Side-chain swaps in an antibody Fv against a bacterial DUF4145 domain-containing protein

The starting design is an antibody Fv modelled against a largely helical face of a bacterial DUF4145 domain-containing protein. Every structure and binding effect here is computed, not measured.

Target sequence: MDKEFLKEAVDCFEIGANRAAIIMTWILAMDHLFAYILAHKLTDFNEALSKDKGVKISSVFQRDDFSEIKETKFIELCRAAGIISNDVRKILDQKLGTRNSCAHPSGVTVNKSKVIDFIEDLVANIILKFPV

Starting design: VH: EVQLVQSGAEVKKPGSSVKVSCKASGGIFSDYSISWVRQAPGQGLEWMGGINSYFDLLNYAQKFQGRVTITADESTSTAYMELSSLRSEDTAVYYCARQKVQTMSGVSWGQGTLVTVSS VL: NFMLTQPHSVSESPGKTVTISCTRSSGSIGRKYLYWYQQRPGSAPTTVIYRGTERASGVPDRFSGSIDSSSNSASLTISGLKTEDEADYYCQSFLVIFVRAVFGGGTKLTVL

Predicted complex (target, then binder):
């Protein structure tokens, strides 16, 4: 699953669809982390979630429940739950900023070097660090 | 603990091709990225390309694009680098190096293969 | 594309400390993707530092790596210099997943 999605992101990069490659890689990284939490850290995540009054749901049970949590809050909850280190939190915060810039039609231009670094960082720090 | 054993030295004529092998002992072949690096006499290290067996990704340095082919045979734990249209400036020691993809650590180097291109 | 620039040579006396710089020409120098290699004459390179700051197995504590984001550079520092440290030293940016690398030009360390 992760290999096929990563290949699609790399294919976008190879044809020069730089913003698309970044957006796809972010989605892959988030989906991977959701799967990791569901498989290995669900109790820890739900404990942190239940204590947070800013989110409308009190627990997650399935993949689609994560859509109820804003991405910035999700990252905060992962850190609060001890699922990710502070270093990983900082990487995710930075990469979310880059993804948001790419999602805007008048957003910043992204060169190939930035796409390569974005993919490498998320694969190394999310896909490989948190094996499902 | 990991050994990378390369094929022996070769003497080649200009215009021919050379294929260097790199056999890995130890570890699971698909856990690694393998790079090819060369060093001309008295010169620095020059990255030629590599293969990531974990994600099945392949990349070549622009300078060698079109002349270099990197392949791998997982069943024999062996990577290959073929350089075509050889010239005298291709005379160098050719190294393979591998790194475990998941940890980004444990870089191991082969012993080097001297390729001499002379008429 | 970018380059990694190293001083061509450095020298220092035994027991002293030397620092070898590695400056990236464009884009941010990424600690996690920076490596240092030692190469003695006639030998294959060996890894000294990986991920910018982590010593490879068997490398003495007197070797250390660091990153300076403000100068966009990495440094290899060798304290308590020994004559056996005389070698060529290379920095490398290596993206293991993408399989993409750039070497610095190398630095010859002389211990005299």
């Amino acid at each position: 699953m992760d290999k096929e999605f990563l290949k699609e992101a790399v294919d976008c990069f190879e044809i020069g669809a730089n913003r698309a490659a970044i957006i796809m890689t972010w989605i892959l990284a988030m989906d991977h982390l959701f799967a990791y939490i569901l498989a290995h850290k669900l109790t820890d995540f739900n404990e942190a979630l239940s204590k947070d009054k800013g989110v409308k749901i009190s627990s997650v049970f399935q993949r689609d429940d994560f859509s109820e949590i804003k991405e910035t809050k999700f990252i905060e909850l992962c850190r609060a739950a001890g699922i990710i280190s502070n270093d990983v939190r900082k990487i995710l915060d930075q990469k979310l900023g880059t993804r948001n810039s790419c999602a805007h039609p008048s957003g910043v231009t992204v060169n190939k070097s930035k796409v390569i670094d974005f993919i490498e960082d998320l694969v190394a720090n999310i896909i490989l660090k948190f094996p499902v | 603990e990991v050994q990378l054993v390369q094929s022996g030295a070769e003497v080649k004529k200009p215009g021919s091709s050379v294929k260097v092998s790199c056999k890995a002992s130890g570890g699971i072949f698909s856990d690694y990225s393998i790079s090819w690096v060369r060093q001309a006499p008295g010169q620095g290290l020059e990255w030629m390309g590599g293969i990531n067996s974990y994600f099945d990704l392949l990349n070549y340095a622009q300078k060698f694009q079109g002349r270099v082919t990197i392949t791998a045979d997982e069943s024999t734990s062996t990577a290959y680098m073929e350089l075509s249209s050889l010239r005298s400036e291709d005379t160098a020691v050719y190294y393979c190096a591998r790194q475990k993809v998941q940890t980004m650590s444990g870089v191991s180097w082969g012993q080097g293969t001297l390729v001499t291109v002379s008429s | 594309n970018f380059m990694l620039t190293q001083p061509h040579s450095v020298s220092e006396s035994p027991g002293k400390t030397v620092t070898i710089s590695c400056t990236r020409s464009s884009g941010s120098i990424g600690r996690k993707y920076l490596y240092w290699y030692q190469q003695r004459p006639g030998s294959a390179p060996t890894t000294v530092i990986y991920r910018g700051t982590e010593r490879a197995s068997g490398v003495p504590d007197r070797f250390s790596g660091s990153i300076d984001s403000s100068s966009n550079s990495a440094s290899l520092t060798i304290s308590g210099l020994k004559t056996e440290d005389e070698a060529d030293y290379y920095c490398q940016s290596f993206l293991v997943i993408f399989v993409r690398a750039v070497f610095g030009g190398g630095t010859k360390l002389t211990v005299l």

Binder residues carry H: for the heavy chain or L: for the light, and target residues have no prefix. Numbering runs sequentially along each chain.

CDR-L3 sits at the centre of the site. The backbones of L:Ile97 and L:Phe98 hydrogen-bond to Glu120, while their side chains cover a nonpolar patch including Val10, Phe13, Ile119 and Val123. L:Leu95 and L:Tyr33 also lean on Glu120. Alongside, H:Phe55 rests on Lys3, Leu6 and Val123, and CDR-H3 reaches Ala124 and Leu128. Each design below is made from the current lead, the best so far, and compared with it.

The first design swaps H:leucine 57 to glycine and L:leucine 95 to phenylalanine. The predicted outcome for binding is a steep decline. The leucines touched Val10 and Glu120 respectively, and the variant cannot be placed reliably on the target. Lost packing at one site or crowding at the other could be responsible.

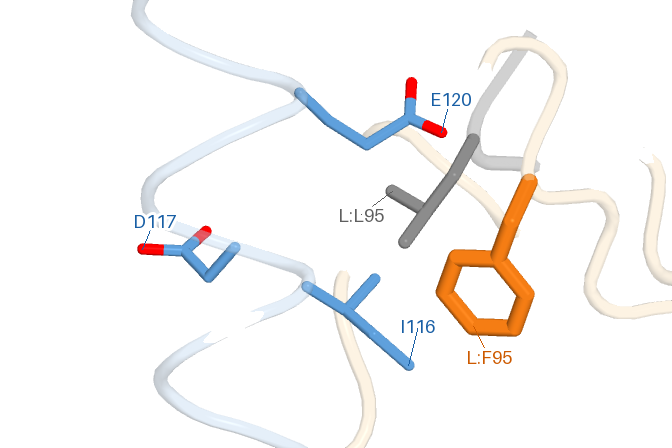
L:leucine 95 to phenylalanine beside Ile116, Asp117 and Glu120, with the old side chain gray, the new one orange and target residues blue. Dashes in these pictures mark polar contacts in a single prediction; some don't hold up in repeat predictions, and the text doesn't count them.

Swapping L:valine 96 to asparagine and L:isoleucine 97 to tryptophan yields a much looser predicted binder. L:Val96 only grazed Glu120, whereas L:Ile97 lay against Glu120 and Val123. No dependable arrangement emerges, so excess bulk from tryptophan is only a plausible explanation.

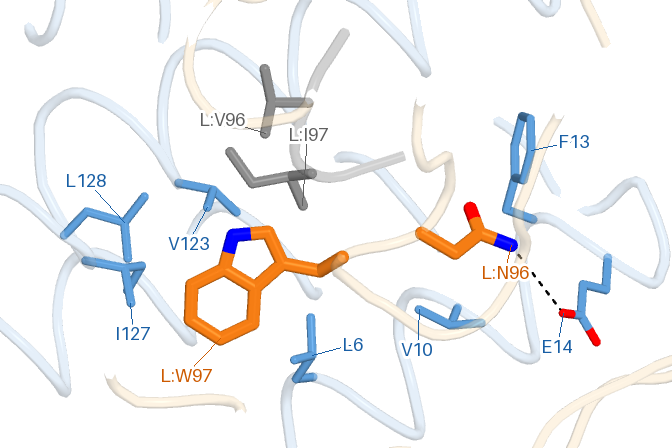
L:isoleucine 97 to tryptophan and L:valine 96 to asparagine, near Leu6, Val10, Val123 and Leu128.

For H:leucine 57 to tryptophan with L:isoleucine 97 to methionine, the computed effect is strongly unfavorable. The old residues met Val10, Glu120 and Val123, but where the new ones sit is uncertain. Both reach farther and may not fit.

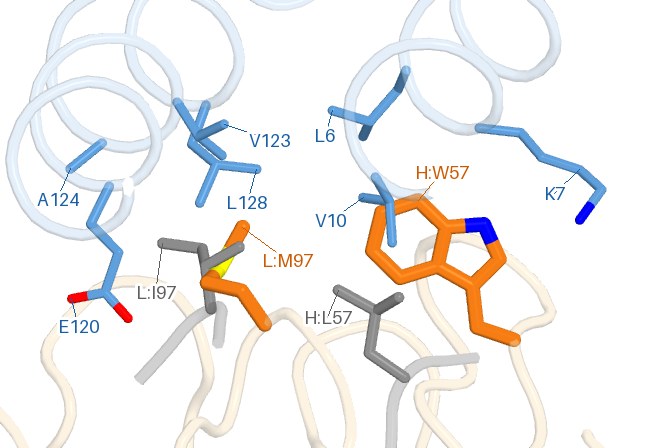
L:isoleucine 97 to methionine and H:leucine 57 to tryptophan, near Lys7, Val10, Glu120 and Val123.

L:isoleucine 97 to valine is evaluated alone, and the prediction is strongly favorable. Valine keeps the backbone hydrogen bond and the packing on Glu120 and Val123, and adds Leu6 and Ile119. H:Val101 and H:Met104 also settle onto Leu128, although L:Arg100 loosens from Ile116. A smaller residue touching more suggests that the loop now seats more deeply. This becomes the current lead.

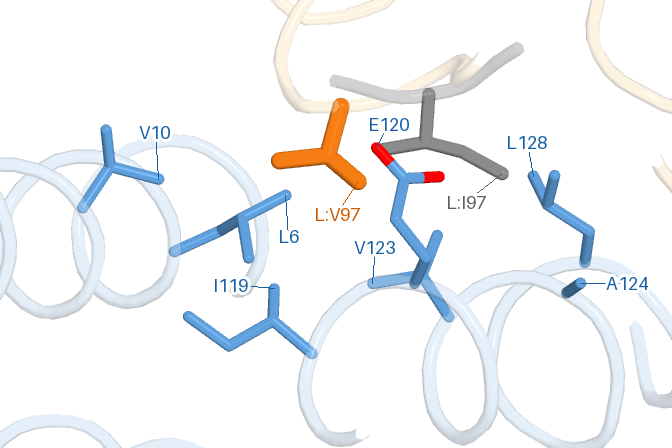
L:isoleucine 97 to valine among Leu6, Ile119, Glu120 and Val123.

The design bearing H:tyrosine 54 to histidine and L:tyrosine 33 to leucine is predicted to fall far short of the current lead. Either heavy-chain ring merely brushes Lys3 and Leu128. L:Tyr33, however, lay on Glu120 and hydrogen-bonded to it and Asp121, while leucine hardly reaches Glu120. That makes the light-chain swap the likelier cause.

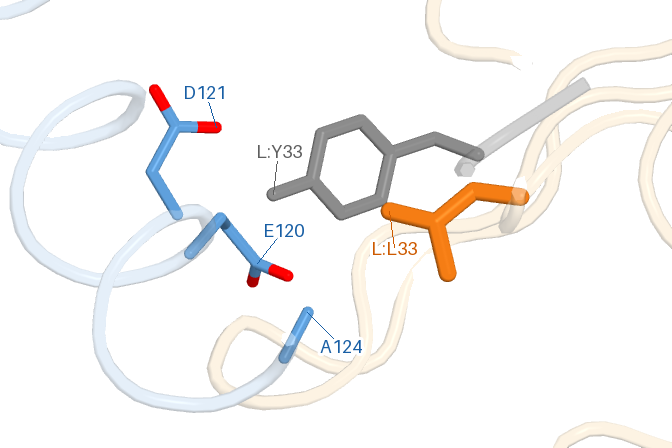
L:tyrosine 33 to leucine beside Glu120, Asp121 and Ala124.

Next come L:glycine 27 to arginine and L:leucine 95 to isoleucine. The modelled outcome is a decline. Arginine gains contact with Ser113 and isoleucine stays on Glu120, but H:Met104 loses Ala124 and Leu128, and L:Tyr33 loses its bond to the Glu120 backbone. The pair may shift how the Fv sits.

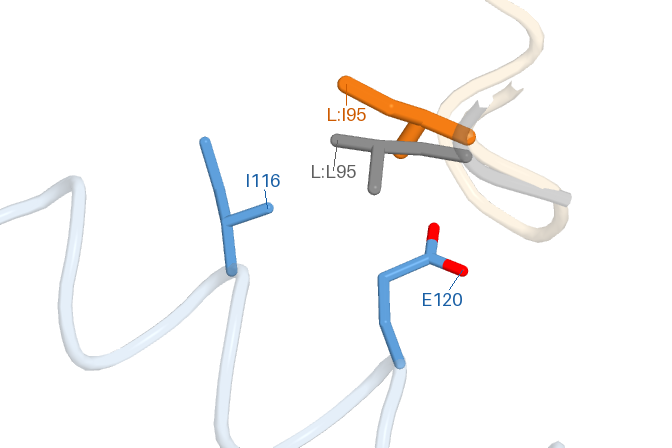
L:leucine 95 to isoleucine beside Ile116 and Glu120.

Applying L:lysine 32 to aspartate and L:valine 97 to lysine is expected to loosen binding greatly. L:Lys32 hydrogen-bonded to Asn125 but sat near the similarly charged Lys129, so aspartate might seem helpful. The variant has no trustworthy placement, however. Putting a charge among Leu6, Ile119 and Val123, where valine sat, may outweigh any relief.

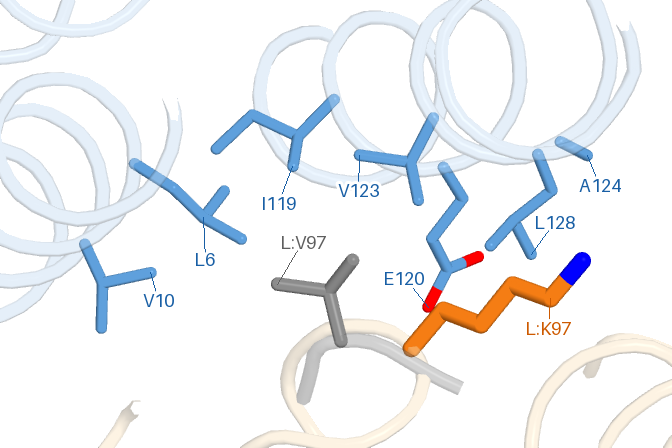
L:valine 97 to lysine among Leu6, Ile119, Glu120 and Val123.

For L:valine 96 to tyrosine, the predicted effect is neutral. Both residues bond to Glu120 through the backbone, which probably explains the tolerance. H:Phe55 picks up Ile127 without evident benefit, and the swap is not kept.

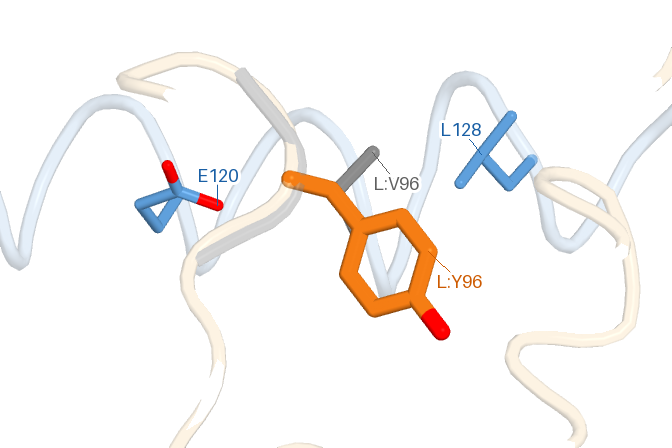
L:valine 96 to tyrosine near Glu120 and Leu128.

L:valine 97 to asparagine is evaluated with L:arginine 100 to valine, and the computed call is strongly unfavorable. The arginine only skimmed Phe13, Glu14 and Ile116, while L:Val97 was well packed. The new contacts are unresolved, but a polar amide probably suits that nonpolar patch poorly.

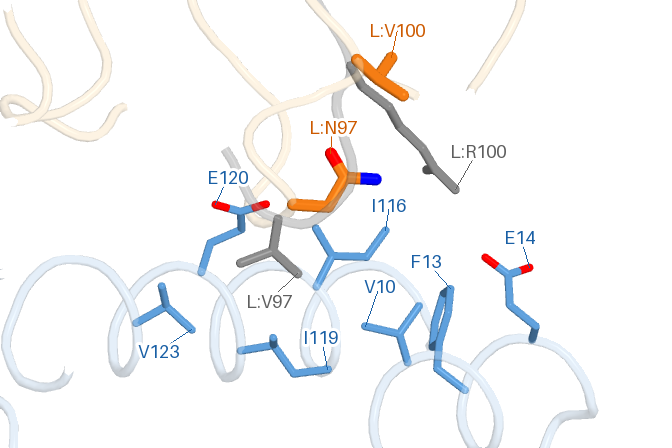
L:valine 97 to asparagine and L:arginine 100 to valine, overlaid on the earlier design's pose near Phe13, Ile116, Glu120 and Val123.

The design bearing H:serine 53 to leucine and L:alanine 101 to glycine is predicted to outperform the current lead. Neither position holds a lasting target contact before or after, though H:Asp56 now meets Lys7. Direct contacts do not explain the gain, which may reflect altered loop shape. Both swaps carry forward.

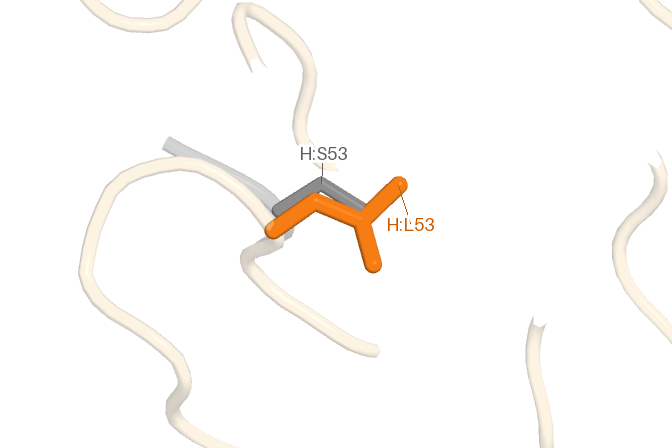
H:serine 53 to leucine, with no target residue close enough to draw.

A single swap follows, H:tyrosine 54 to aspartate. The expected outcome is a large decline. In the current lead, the tyrosine lies against Lys3 and bonds to it through the backbone. An acid near lysine sounds attractive, yet no reliable complex results, suggesting that ring packing matters more here than opposite charge.

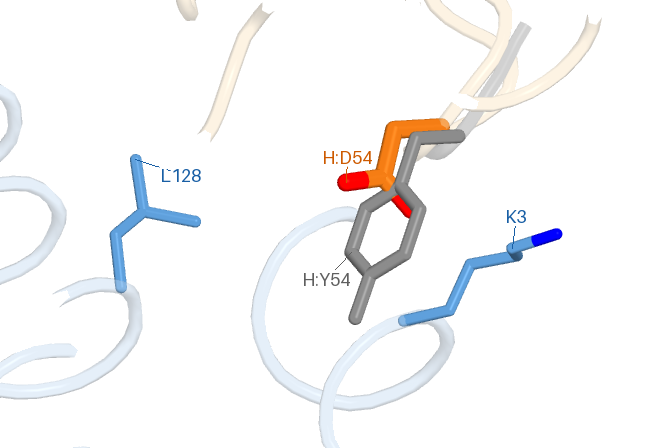
H:tyrosine 54 to aspartate near Lys3 and Leu128.

Swapping L:tyrosine 33 to isoleucine and L:valine 97 to phenylalanine yields a far looser binder in the prediction. Isoleucine gives up the tyrosine's hold on Glu120, Asp121 and Ala124. Phenylalanine keeps its backbone bond but trades packing on Glu120 for Val10. Elsewhere, L:Lys32 moves from Asn125 to Asp117, and heavy-chain contacts with Lys7 and Leu128 are lost, as though the Fv has tilted.

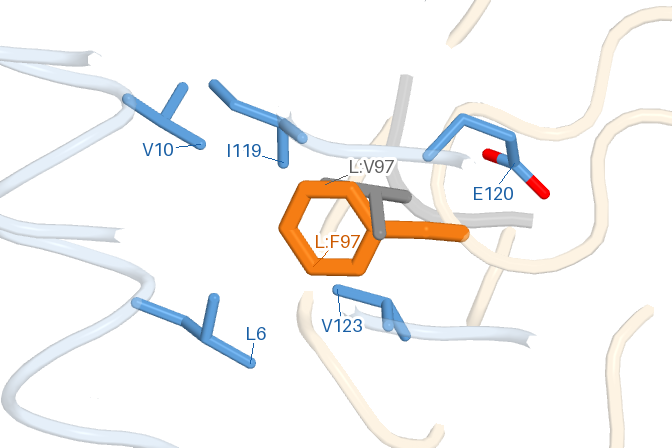
L:valine 97 to phenylalanine among Leu6, Val10, Ile119, Glu120 and Val123.

For H:valine 107 to phenylalanine with L:tyrosine 33 to phenylalanine, the modelled effect is favorable. L:Phe33 still covers Glu120 and Ala124 without the tyrosine's hydrogen bonds. Given how the leucine and isoleucine designs fare, the flat ring seems more important than the hydroxyl. Neither H:Val107 nor H:Phe107 steadily touches the target, but an indirect contribution is possible. Both swaps join the current lead.

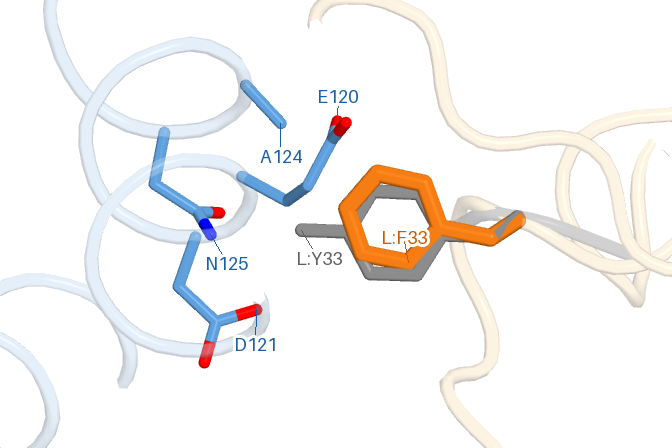
L:tyrosine 33 to phenylalanine beside Glu120, Asp121, Ala124 and Asn125.

H:tyrosine 54 to phenylalanine is evaluated with L:leucine 95 to serine, and the prediction is unfavorable. Phenylalanine keeps the backbone bond to Lys3 but no longer rests on it, and serine replaces packing on Glu120 with a hydrogen bond. The H:Asp56 salt bridge to Lys7 and the L:Val96 bond to Glu120 disappear. The new polar contact apparently cannot repay these losses.

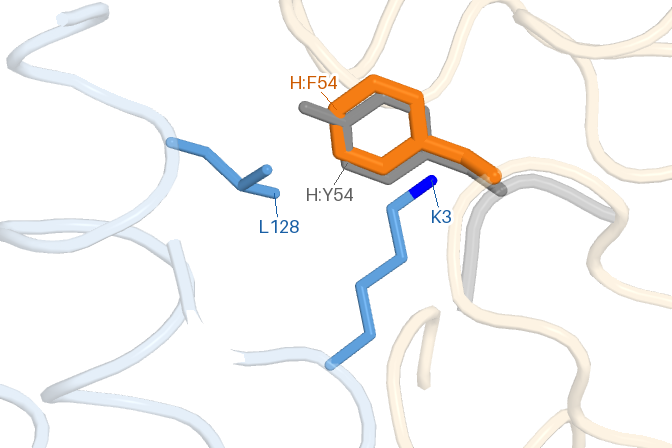
H:tyrosine 54 to phenylalanine near Lys3 and Leu128.

The design bearing H:phenylalanine 55 to tyrosine and L:leucine 95 to glycine is computed to underperform the current lead. Tyrosine retains Lys3, Leu6 and Val123 but loses Leu128, as do H:Val101 and H:Gln102, and glycine scarcely meets Glu120. Despite some new contacts elsewhere, a hydroxyl in nonpolar surroundings or the missing leucine could account for the drop.

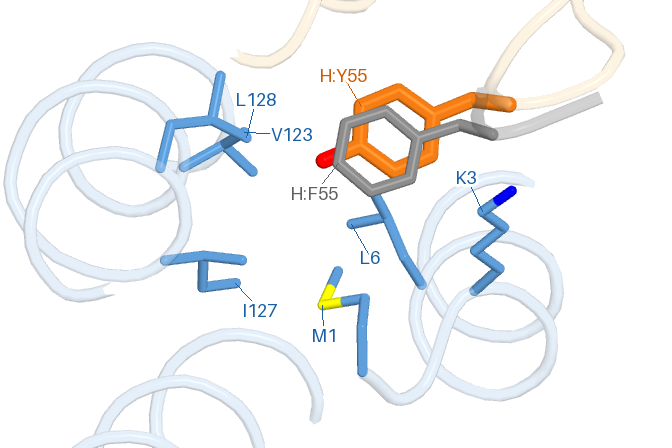
H:phenylalanine 55 to tyrosine among Lys3, Leu6, Val123 and Leu128.

Another design swaps H:tyrosine 54 to aspartate and H:glutamine 102 to tryptophan. The predicted outcome is a sharp decline. The old residues held Lys3 and the Leu128 backbone, and the variant finds no convincing position. Aspartate alone does similar damage in an earlier design, so little can be concluded about tryptophan.

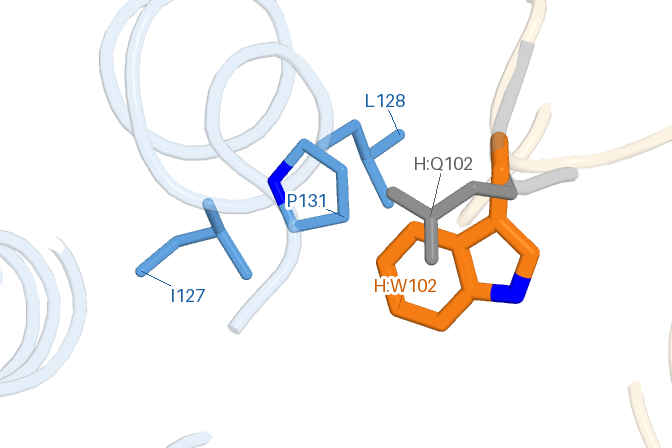
H:glutamine 102 to tryptophan, overlaid on the earlier design's pose near Ile127, Leu128 and Pro131.

The best design in the series carries H:Leu53, H:Phe107, L:Phe33, L:Val97 and L:Gly101. It is predicted to bind far better than the start, and its interface is modelled with confidence.

Final design: VH: EVQLVQSGAEVKKPGSSVKVSCKASGGIFSDYSISWVRQAPGQGLEWMGGINLYFDLLNYAQKFQGRVTITADESTSTAYMELSSLRSEDTAVYYCARQKVQTMSGFSWGQGTLVTVSS VL: NFMLTQPHSVSESPGKTVTISCTRSSGSIGRKFLYWYQQRPGSAPTTVIYRGTERASGVPDRFSGSIDSSSNSASLTISGLKTEDEADYYCQSFLVVFVRGVFGGGTKLTVL

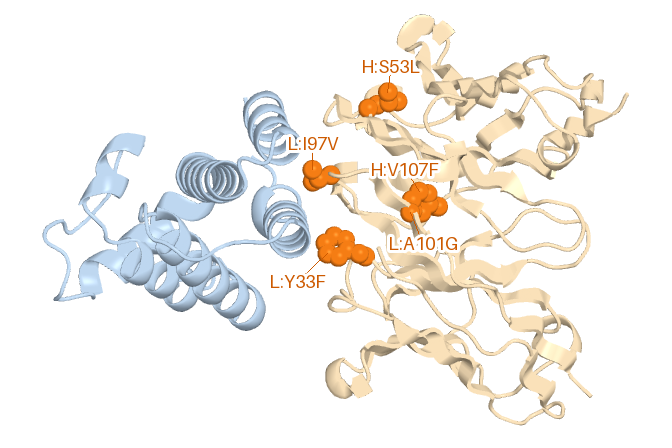
The final complex, with the target pale blue, the binder pale orange and side chains that differ from the start as orange spheres.

The predictions favor a binder that grips Glu120 with the backbone of L:Val96, L:Val97 and L:Phe98 while covering the neighboring nonpolar surface. That means a compact valine at L:97, an aromatic ring at L:33 and leucine at L:95, whereas L:96 tolerates tyrosine. L:Phe98 covers Phe13, Ile116 and Ile119 but is never varied. On the heavy chain, the favored arrangement keeps H:Tyr54 against Lys3, H:Phe55 on Leu6 and Val123, H:Asp56 paired with Lys7, and CDR-H3 around Leu128.

The clearest thing to avoid is aspartate at H:54. On the less certain evidence of paired swaps, the predictions also disfavor bulky, polar or charged residues at L:97, aliphatic residues at L:33, and replacing L:Leu95 or H:Leu57.